# Fitting a nanobody to a Lactococcus excisionase

The surface this nanobody covered on the Lactococcus excisionase was a patchwork of helices and loops. The helices supplied most of its hydrophobic side chains, while the loops were rich in aspartate.

Target sequence: MDINNFPDKLFTKKQLLEKFFPAIHKSTLERYMRDINKNDDFKEIISRPTSQMTLINAKGFFLYLKYKESQLHK

Starting nanobody: ELQLVESGGGLVQAGGSLTVSCAASGFLFEIFEYHWSRQAPGKERELVATIPLESPPKYADTVKGRFTISRDNAKNTLYLQMNSLKPEDTAMYYCARQSGFSSGRIYWGQGTQVTVSG

In silico complex, binder last:
């Protein structure tokens, strides 16, 4: 996957999945988000400007998935 | 735990060369972007060189043609090769890790002193 296909921009959870990660179910994204919030390297890819709005950096989330992939091969 | 440790600084004569290094640990080195910045006494910290993930390195005009930034992902190490050094290059040199996304945190090392005499 080419990092240049994932913009350094914020998207809602729905937009993120529909535009960039259609194979990822919402429940899987929620599990990833819990893990991301505990990771000092990645927690800032999630922004909550209000209690009702969650935004995710698309480039950041792609980098997180590459990180997860690298942990599986160790 | 996350660490960035600069080394290789020292005293060098004008016209000389020096390589400074930044050893990284506690994170996956290859998925981040890096830069070198420097701060001389009484001056603001300035960007010297950057190495993005999938783009060529970029340099401040004051160091173009003299400095080369590089990375060795196998050794988790960032380098800055400094040639044709001038007294104006005297500064504390800092490596930094950037996330590659704009909301990401920047982590800084503690710095290594480069002093150019003559």

All structures and binding effects here were computed, and none was measured. A script chose the substitutions, and each step was compared with the baseline, the best design up to that point. Residues are numbered sequentially along each chain, without an antibody numbering scheme.

## Step 1: S99R and S102G

S99R and S102G in CDR3 left predicted binding essentially unchanged, so the starting design remained the baseline. One added positive charge and the other backbone freedom, but the nanobody could not be placed reliably on the target before or after.

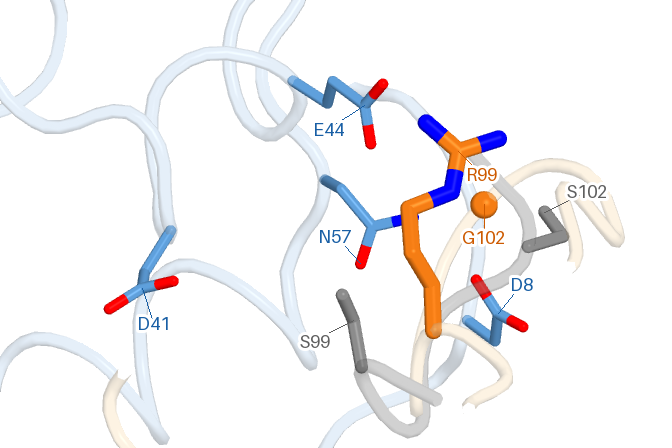
S99R and S102G, with old side chains in gray, new ones in orange, and target Asp8, Asp41, Glu44 and Asn57 in blue. Throughout, dashed lines are the polar contacts of just the one model drawn; the text follows the consensus of the predictions, so the two can differ.

## Step 2: L28T and E54D

L28T in CDR1 and E54D in CDR2 were predicted to be tolerated, though they were not kept. A polar threonine and a shorter acid still left the binding mode unresolved.

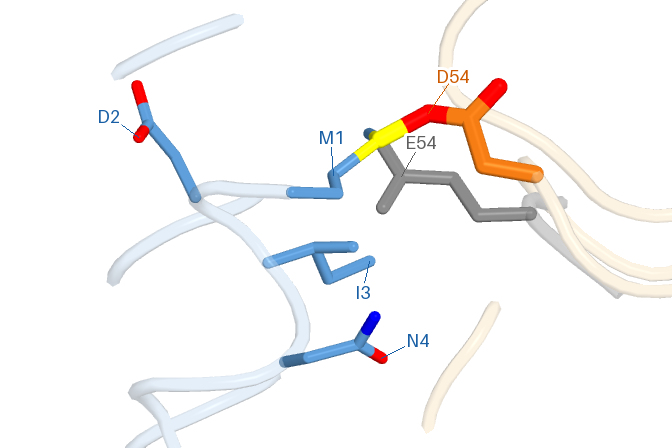
E54D with target Asp2, Ile3 and Asn4.

## Step 3: R97Y and S102G

With R97Y and S102G, computed binding went down. CDR3 lost a positive charge and a serine side chain, but there were no dependable contacts to explain the decline.

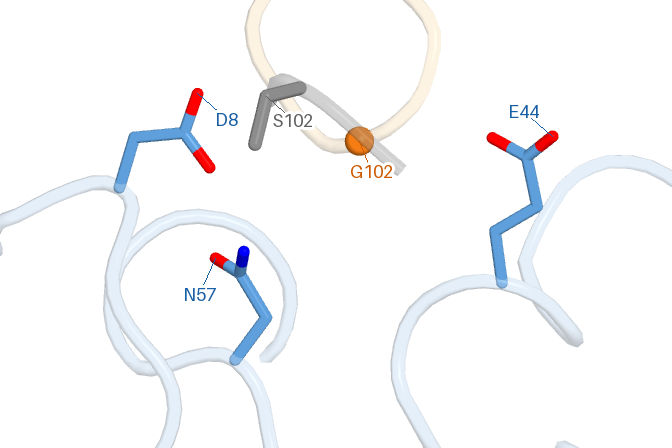
S102G with target Asp8, Glu44 and Asn57.

## Step 4: F27L, I31V, F32L and R97Y

Combining F27L, I31V, F32L and R97Y reduced predicted binding. Three hydrophobic CDR1 side chains shrank, and the binder again lost Arg97. The complex remained too uncertain to suggest which change mattered.

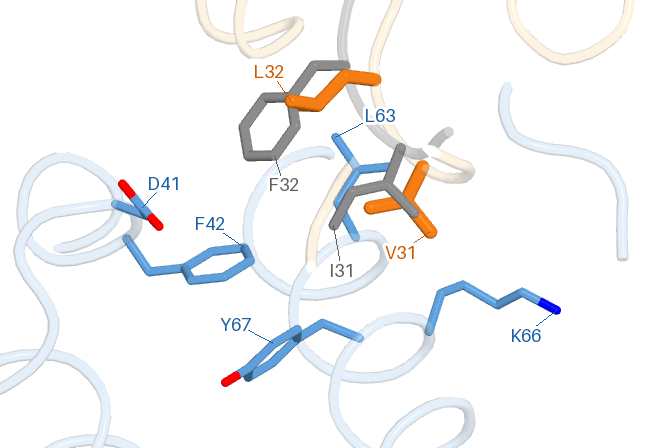
I31V and F32L with target Asp41, Phe42 and Tyr67.

## Step 5: L28F and G104N

Computed binding held roughly level with L28F and G104N, and the baseline stayed. Neither the aromatic ring in CDR1 nor the amide in CDR3 brought a well-defined interface.

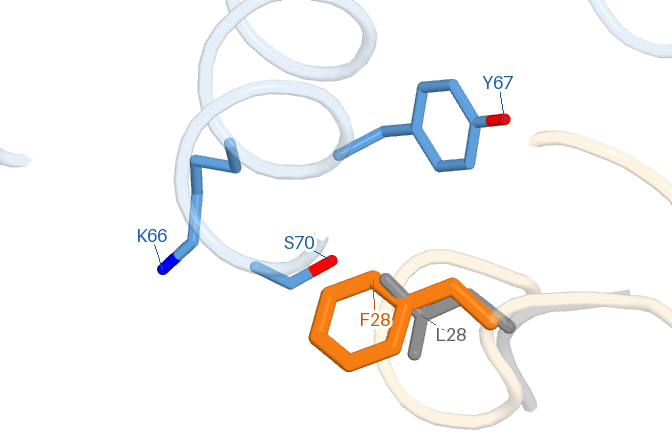
L28F with target Lys66, Tyr67 and Ser70.

## Step 6: G100S and F101R

G100S with F101R was predicted to be damaging. The pair made CDR3 more polar and replaced a ring with a charge, though no trustworthy geometry was available to interpret the result.

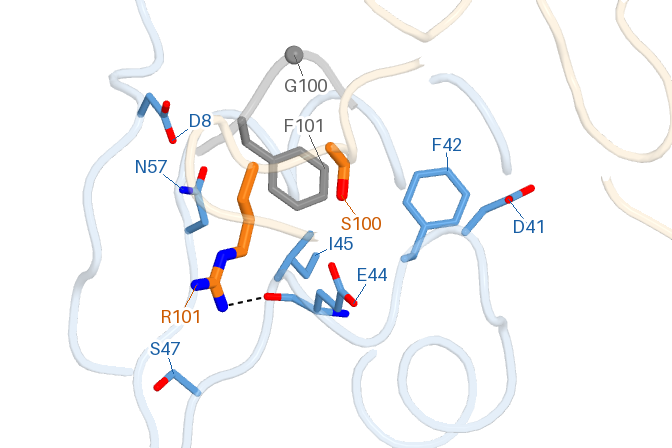
G100S and F101R with target Phe42, Glu44, Ile45 and Asn57.

## Step 7: E54D and G100A

E54D and G100A improved predicted binding, and both entered the baseline. The nanobody now had a credible position on the target: its Asp54 rested against target Ile3, while Ala100 grazed target Ile3, Asp8, Lys59 and Leu63.

Alanine restricts the backbone more than glycine and may have steadied CDR3. However, neither substitution was tested alone, so the gain belonged to the pair.

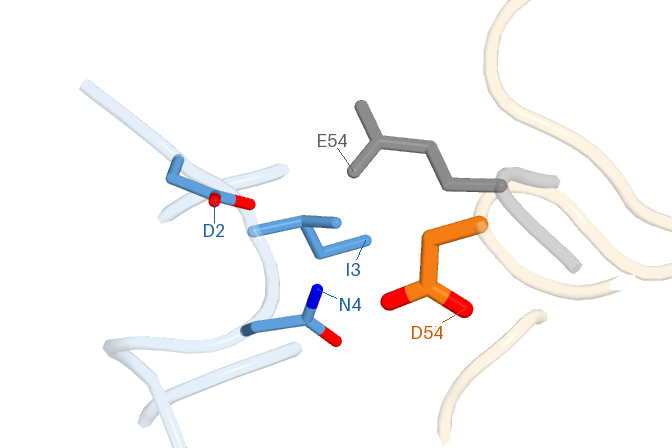
E54D with target Asp2, Ile3 and Asn4.

## Step 8: S103R

S103R was predicted to be advantageous and was carried forward. The binder's Ser103 had leaned on target Glu44 and hydrogen-bonded to its backbone. Arg103 instead formed a salt bridge with that glutamate, and the binder's Arg105 gained one with target Asp40. Pairing positive side chains with this acidic stretch plausibly accounted for the improvement.

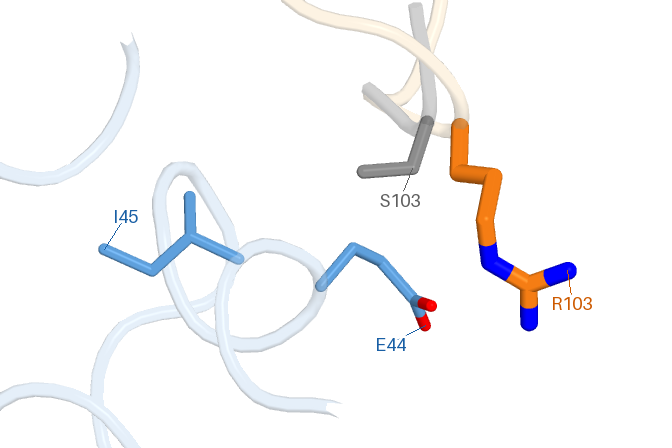
S103R with target Glu44 and Ile45.

## Step 9: F32H, L53M, F101I and R105K

Computed binding went down steeply with F32H, L53M, F101I and R105K. In the baseline, Phe32 had contacted target Asp41, Leu53 had covered target Ile3 and Leu63, and Phe101 had nestled against target Phe42, Ile45 and Gly60. Arg105 had paired with target Asp40.

The variant could no longer be placed with confidence. Reshaping so many contact points at once may have disrupted the fit.

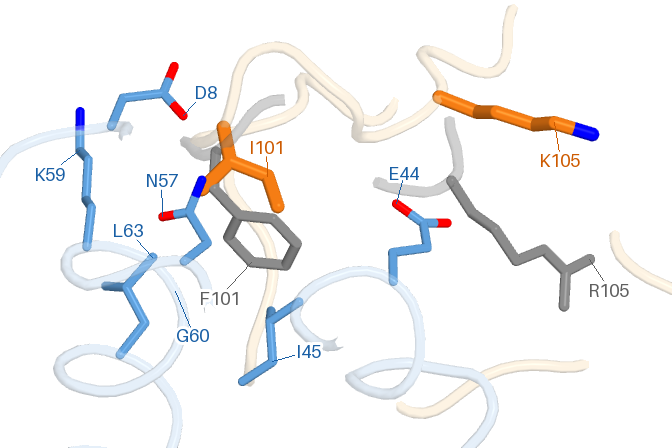
F101I and R105K with target Glu44, Ile45 and Gly60.

## Step 10: I31M

I31M alone sharply reduced predicted binding. The binder's Ile31 had sat against target Phe42, whereas the methionine variant had no clear binding mode. Both side chains are hydrophobic, so the longer, more flexible shape of methionine probably fitted poorly in this baseline.

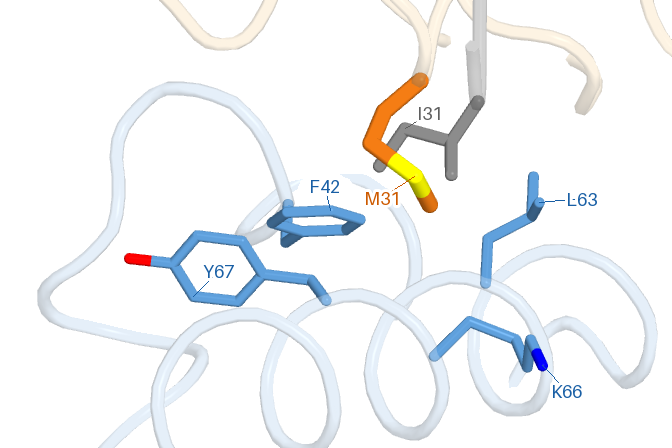
I31M with target Phe42, Leu63, Lys66 and Tyr67.

## Step 11: D54H, R97G, F101K and R103Y

Together, D54H, R97G, F101K and R103Y were predicted to be severely damaging. They removed the salt bridges from Arg97 to target Asp41 and from Arg103 to target Glu44, and replaced an aspartate that had hydrogen-bonded to target Asn4. Lysine also introduced charge where Phe101 had met hydrophobic surface. Any of these changes could have contributed, and no reliable complex remained.

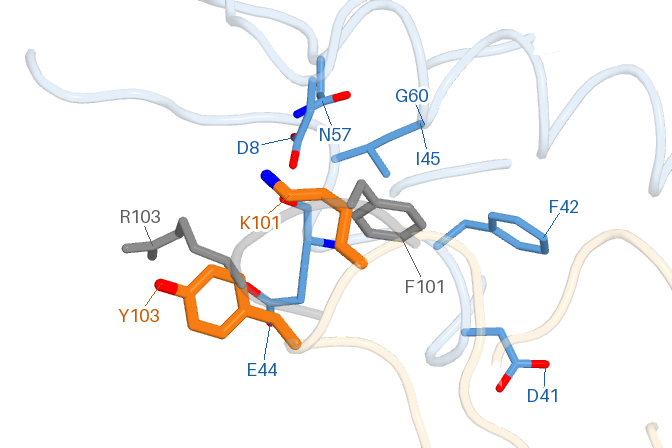
F101K and R103Y with target Phe42, Glu44 and Ile45.

## Step 12: R97K, S99D, F101L and Y107F

Predicted binding was greatly reduced by R97K, S99D, F101L and Y107F. The binder's Lys97 preserved the salt bridge to target Asp41, but Asp99 brought an acid against that same residue, and Phe107 made no lasting contact. Leu101 lost touch with target Phe42, which Ala100 picked up.

The binder's Ser102 also lost its hydrogen bonds to target Asp8. New interactions, including a salt bridge from Arg103 to that aspartate, apparently failed to compensate.

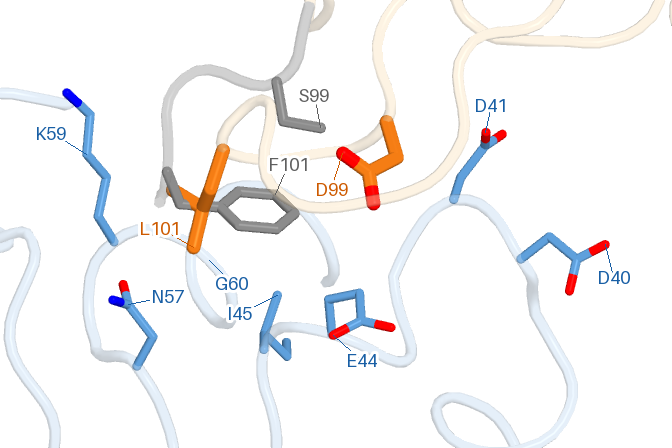
S99D and F101L with target Asp41, Ile45, Asn57 and Gly60.

## Step 13: I31M and R103E

I31M with R103E sent computed binding far down. The binder's Met31 met target Leu63 and Lys66 instead of Phe42. Glu103 gave up the salt bridge to target Glu44, lying against that residue and Leu10 and hydrogen-bonding to Asn57, close to the like charge of Asp8.

Elsewhere, Phe101 also left target Phe42, and Arg105 lost target Asp40. Poorer coverage of that ring and the missing charge pairs could both have been costly.

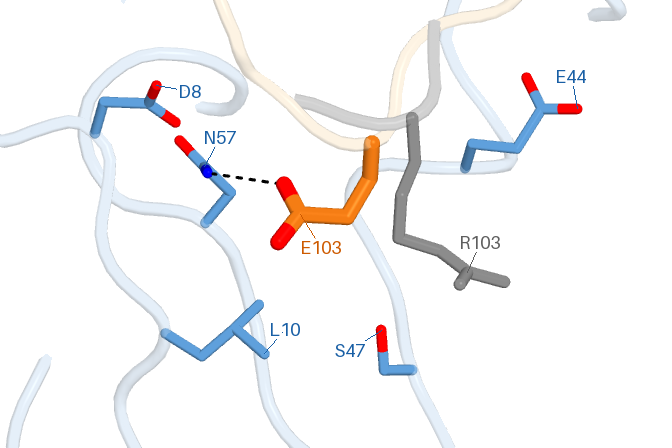
R103E with target Asp8, Leu10, Glu44 and Asn57.

## Step 14: F101Y and R103E

F101Y and R103E were predicted to be damaging. The binder's Tyr101 hydrogen-bonded to the backbone of target Asp41 and touched Ile45, Asn57, Gly60 and Leu63, but no longer Phe42. Glu103 again bonded to target Asn57 near Asp8. The salt bridges to target Glu44 and Asp40 disappeared, perhaps outweighing the new hydrogen bonds.

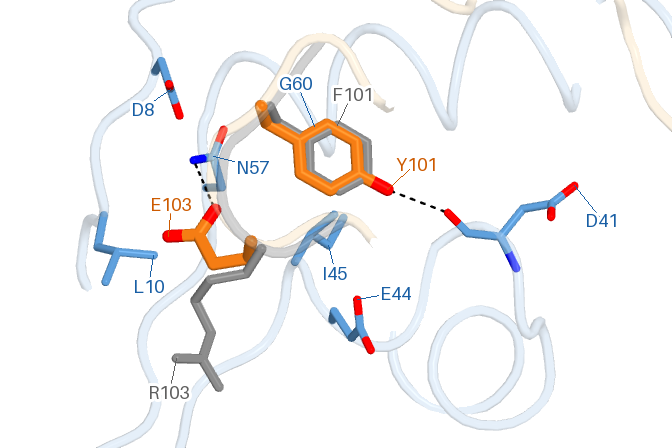
F101Y and R103E with target Asp41, Glu44, Ile45 and Asn57.

## Step 15: L28P, I31M, F101Y and R103E

With L28P, I31M, F101Y and R103E, computed binding went up, and all four joined the baseline. The binder's Leu28 had touched target Ser70. Now Pro28 and Met31 both pressed against target Phe42 and Tyr67, and the binder's Phe32 reached Phe42 too.

In CDR3, Tyr101 lay across target Glu44, Ile45, Asn57 and Gly60, while Glu103 hydrogen-bonded to target Asn57. The salt bridges to target Glu44 and Asp40 were again lost.

Three of these substitutions had appeared only in less favorable designs. Proline may have shaped CDR1 so that better packing on the aromatic rings offset those losses, although its addition was not tested separately.

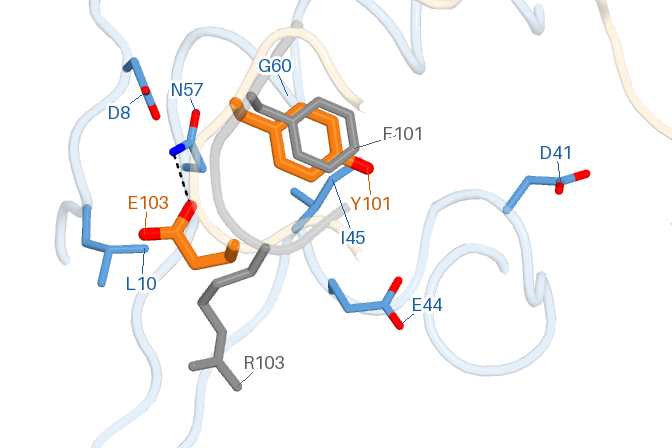
F101Y and R103E with target Leu10, Glu44, Ile45 and Asn57.

## Step 16: G104A

G104A was predicted to be strongly damaging. Glycine and alanine both only brushed target Glu44, and the binder's Arg105 even gained a backbone hydrogen bond to it, so the contacts did not explain the drop. The loop may have needed a backbone conformation more accessible to glycine.

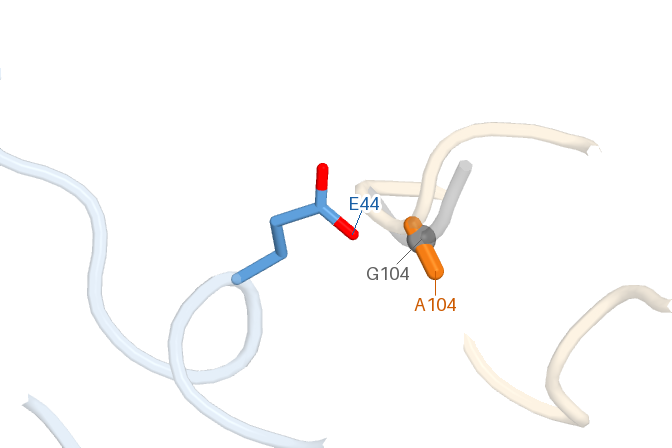
G104A with target Glu44.

## Step 17: P28S

After P28S, predicted binding was much reduced. The binder's Ser28 retained target Tyr67 but lost Phe42, as did the binder's Phe32. Added contacts from Met31 and Tyr101 did not make up the difference. This single substitution supported the idea that proline's rigid, nonpolar ring helped hold CDR1 against target Phe42.

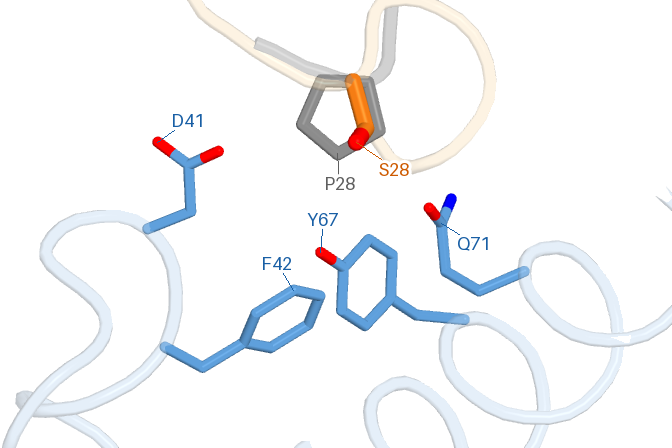
P28S with target Phe42 and Tyr67.

## Step 18: M31V and E103S

Computed binding went down sharply with M31V and E103S. The binder's Val31 touched target Lys66 instead of the aromatic pair, and Pro28 and Phe32 both came away from target Phe42. Ser103 bonded to the backbone of target Glu44 but lacked glutamate's contacts with Leu10 and Asn57. The shorter side chains probably loosened the fit, in unknown proportions.

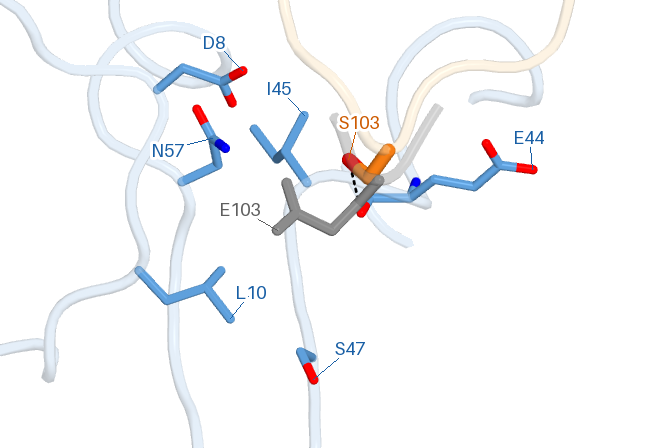
E103S with target Leu10, Glu44 and Asn57.

## Step 19: M31V, P52G, A100P and E103S

M31V, P52G, A100P and E103S were predicted to be highly damaging. The binder's Val31 reached target Lys66 and Tyr67 but missed Phe42, and Ser103 only skimmed target Glu44. Pro100 settled against target Leu63, while binder position 52 had no stable contact in either form. Lost packing was a plausible cause, though moving prolines could also have altered the loops.

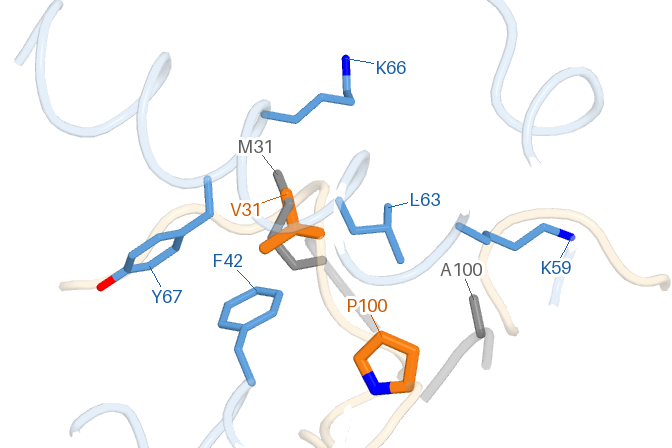
M31V and A100P with target Phe42, Leu63, Lys66 and Tyr67.

## The resulting design

The best design came from step 15 and carried L28P, I31M, E54D, G100A, F101Y and S103E relative to the start. Its predicted binding was greatly improved over the starting nanobody, with moderate confidence in the modelled interface.

Final sequence: ELQLVESGGGLVQAGGSLTVSCAASGFPFEMFEYHWSRQAPGKERELVATIPLDSPPKYADTVKGRFTISRDNAKNTLYLQMNSLKPEDTAMYYCARQSAYSEGRIYWGQGTQVTVSG

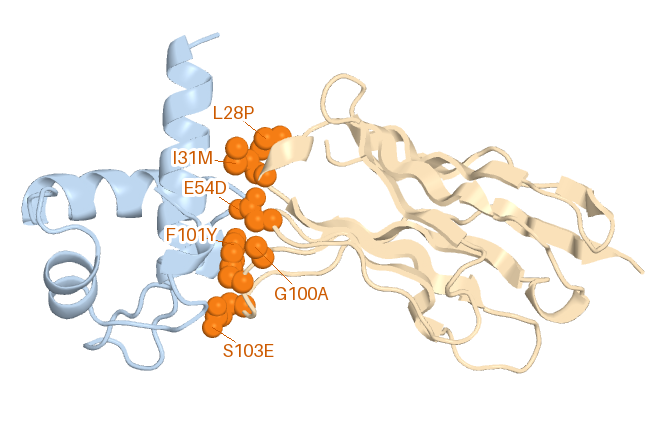
The whole complex, with the target in pale blue, the binder in pale orange and the substituted side chains as orange spheres.

## What this target wants from a binder

The predictions favored hydrophobic coverage of target Phe42 and Tyr67, supplied in CDR1 by Pro28, Met31 and Phe32. Methionine was favorable only in the combination that included proline. In CDR2, Leu53 covered target Leu63 and the short Asp54 sat against target Ile3.

In CDR3, they favored Arg97 paired with target Asp41, an aromatic ring at 101 over target Ile45 and Gly60, and Ser102 hydrogen-bonded to target Asp8, alongside a small Ala100 and a flexible Gly104. Position 103 suited a long polar side chain whose preferred charge depended on context: arginine paired with target Glu44, whereas glutamate reached target Asn57 and came out ahead only with the revised CDR1.

The changes to avoid, by these predictions, were serine in place of Pro28, alanine at 104, and combinations that pulled CDR1 off target Phe42. Every design lacking Arg97 or the ring at 101 also fared worse, although those substitutions always came with others.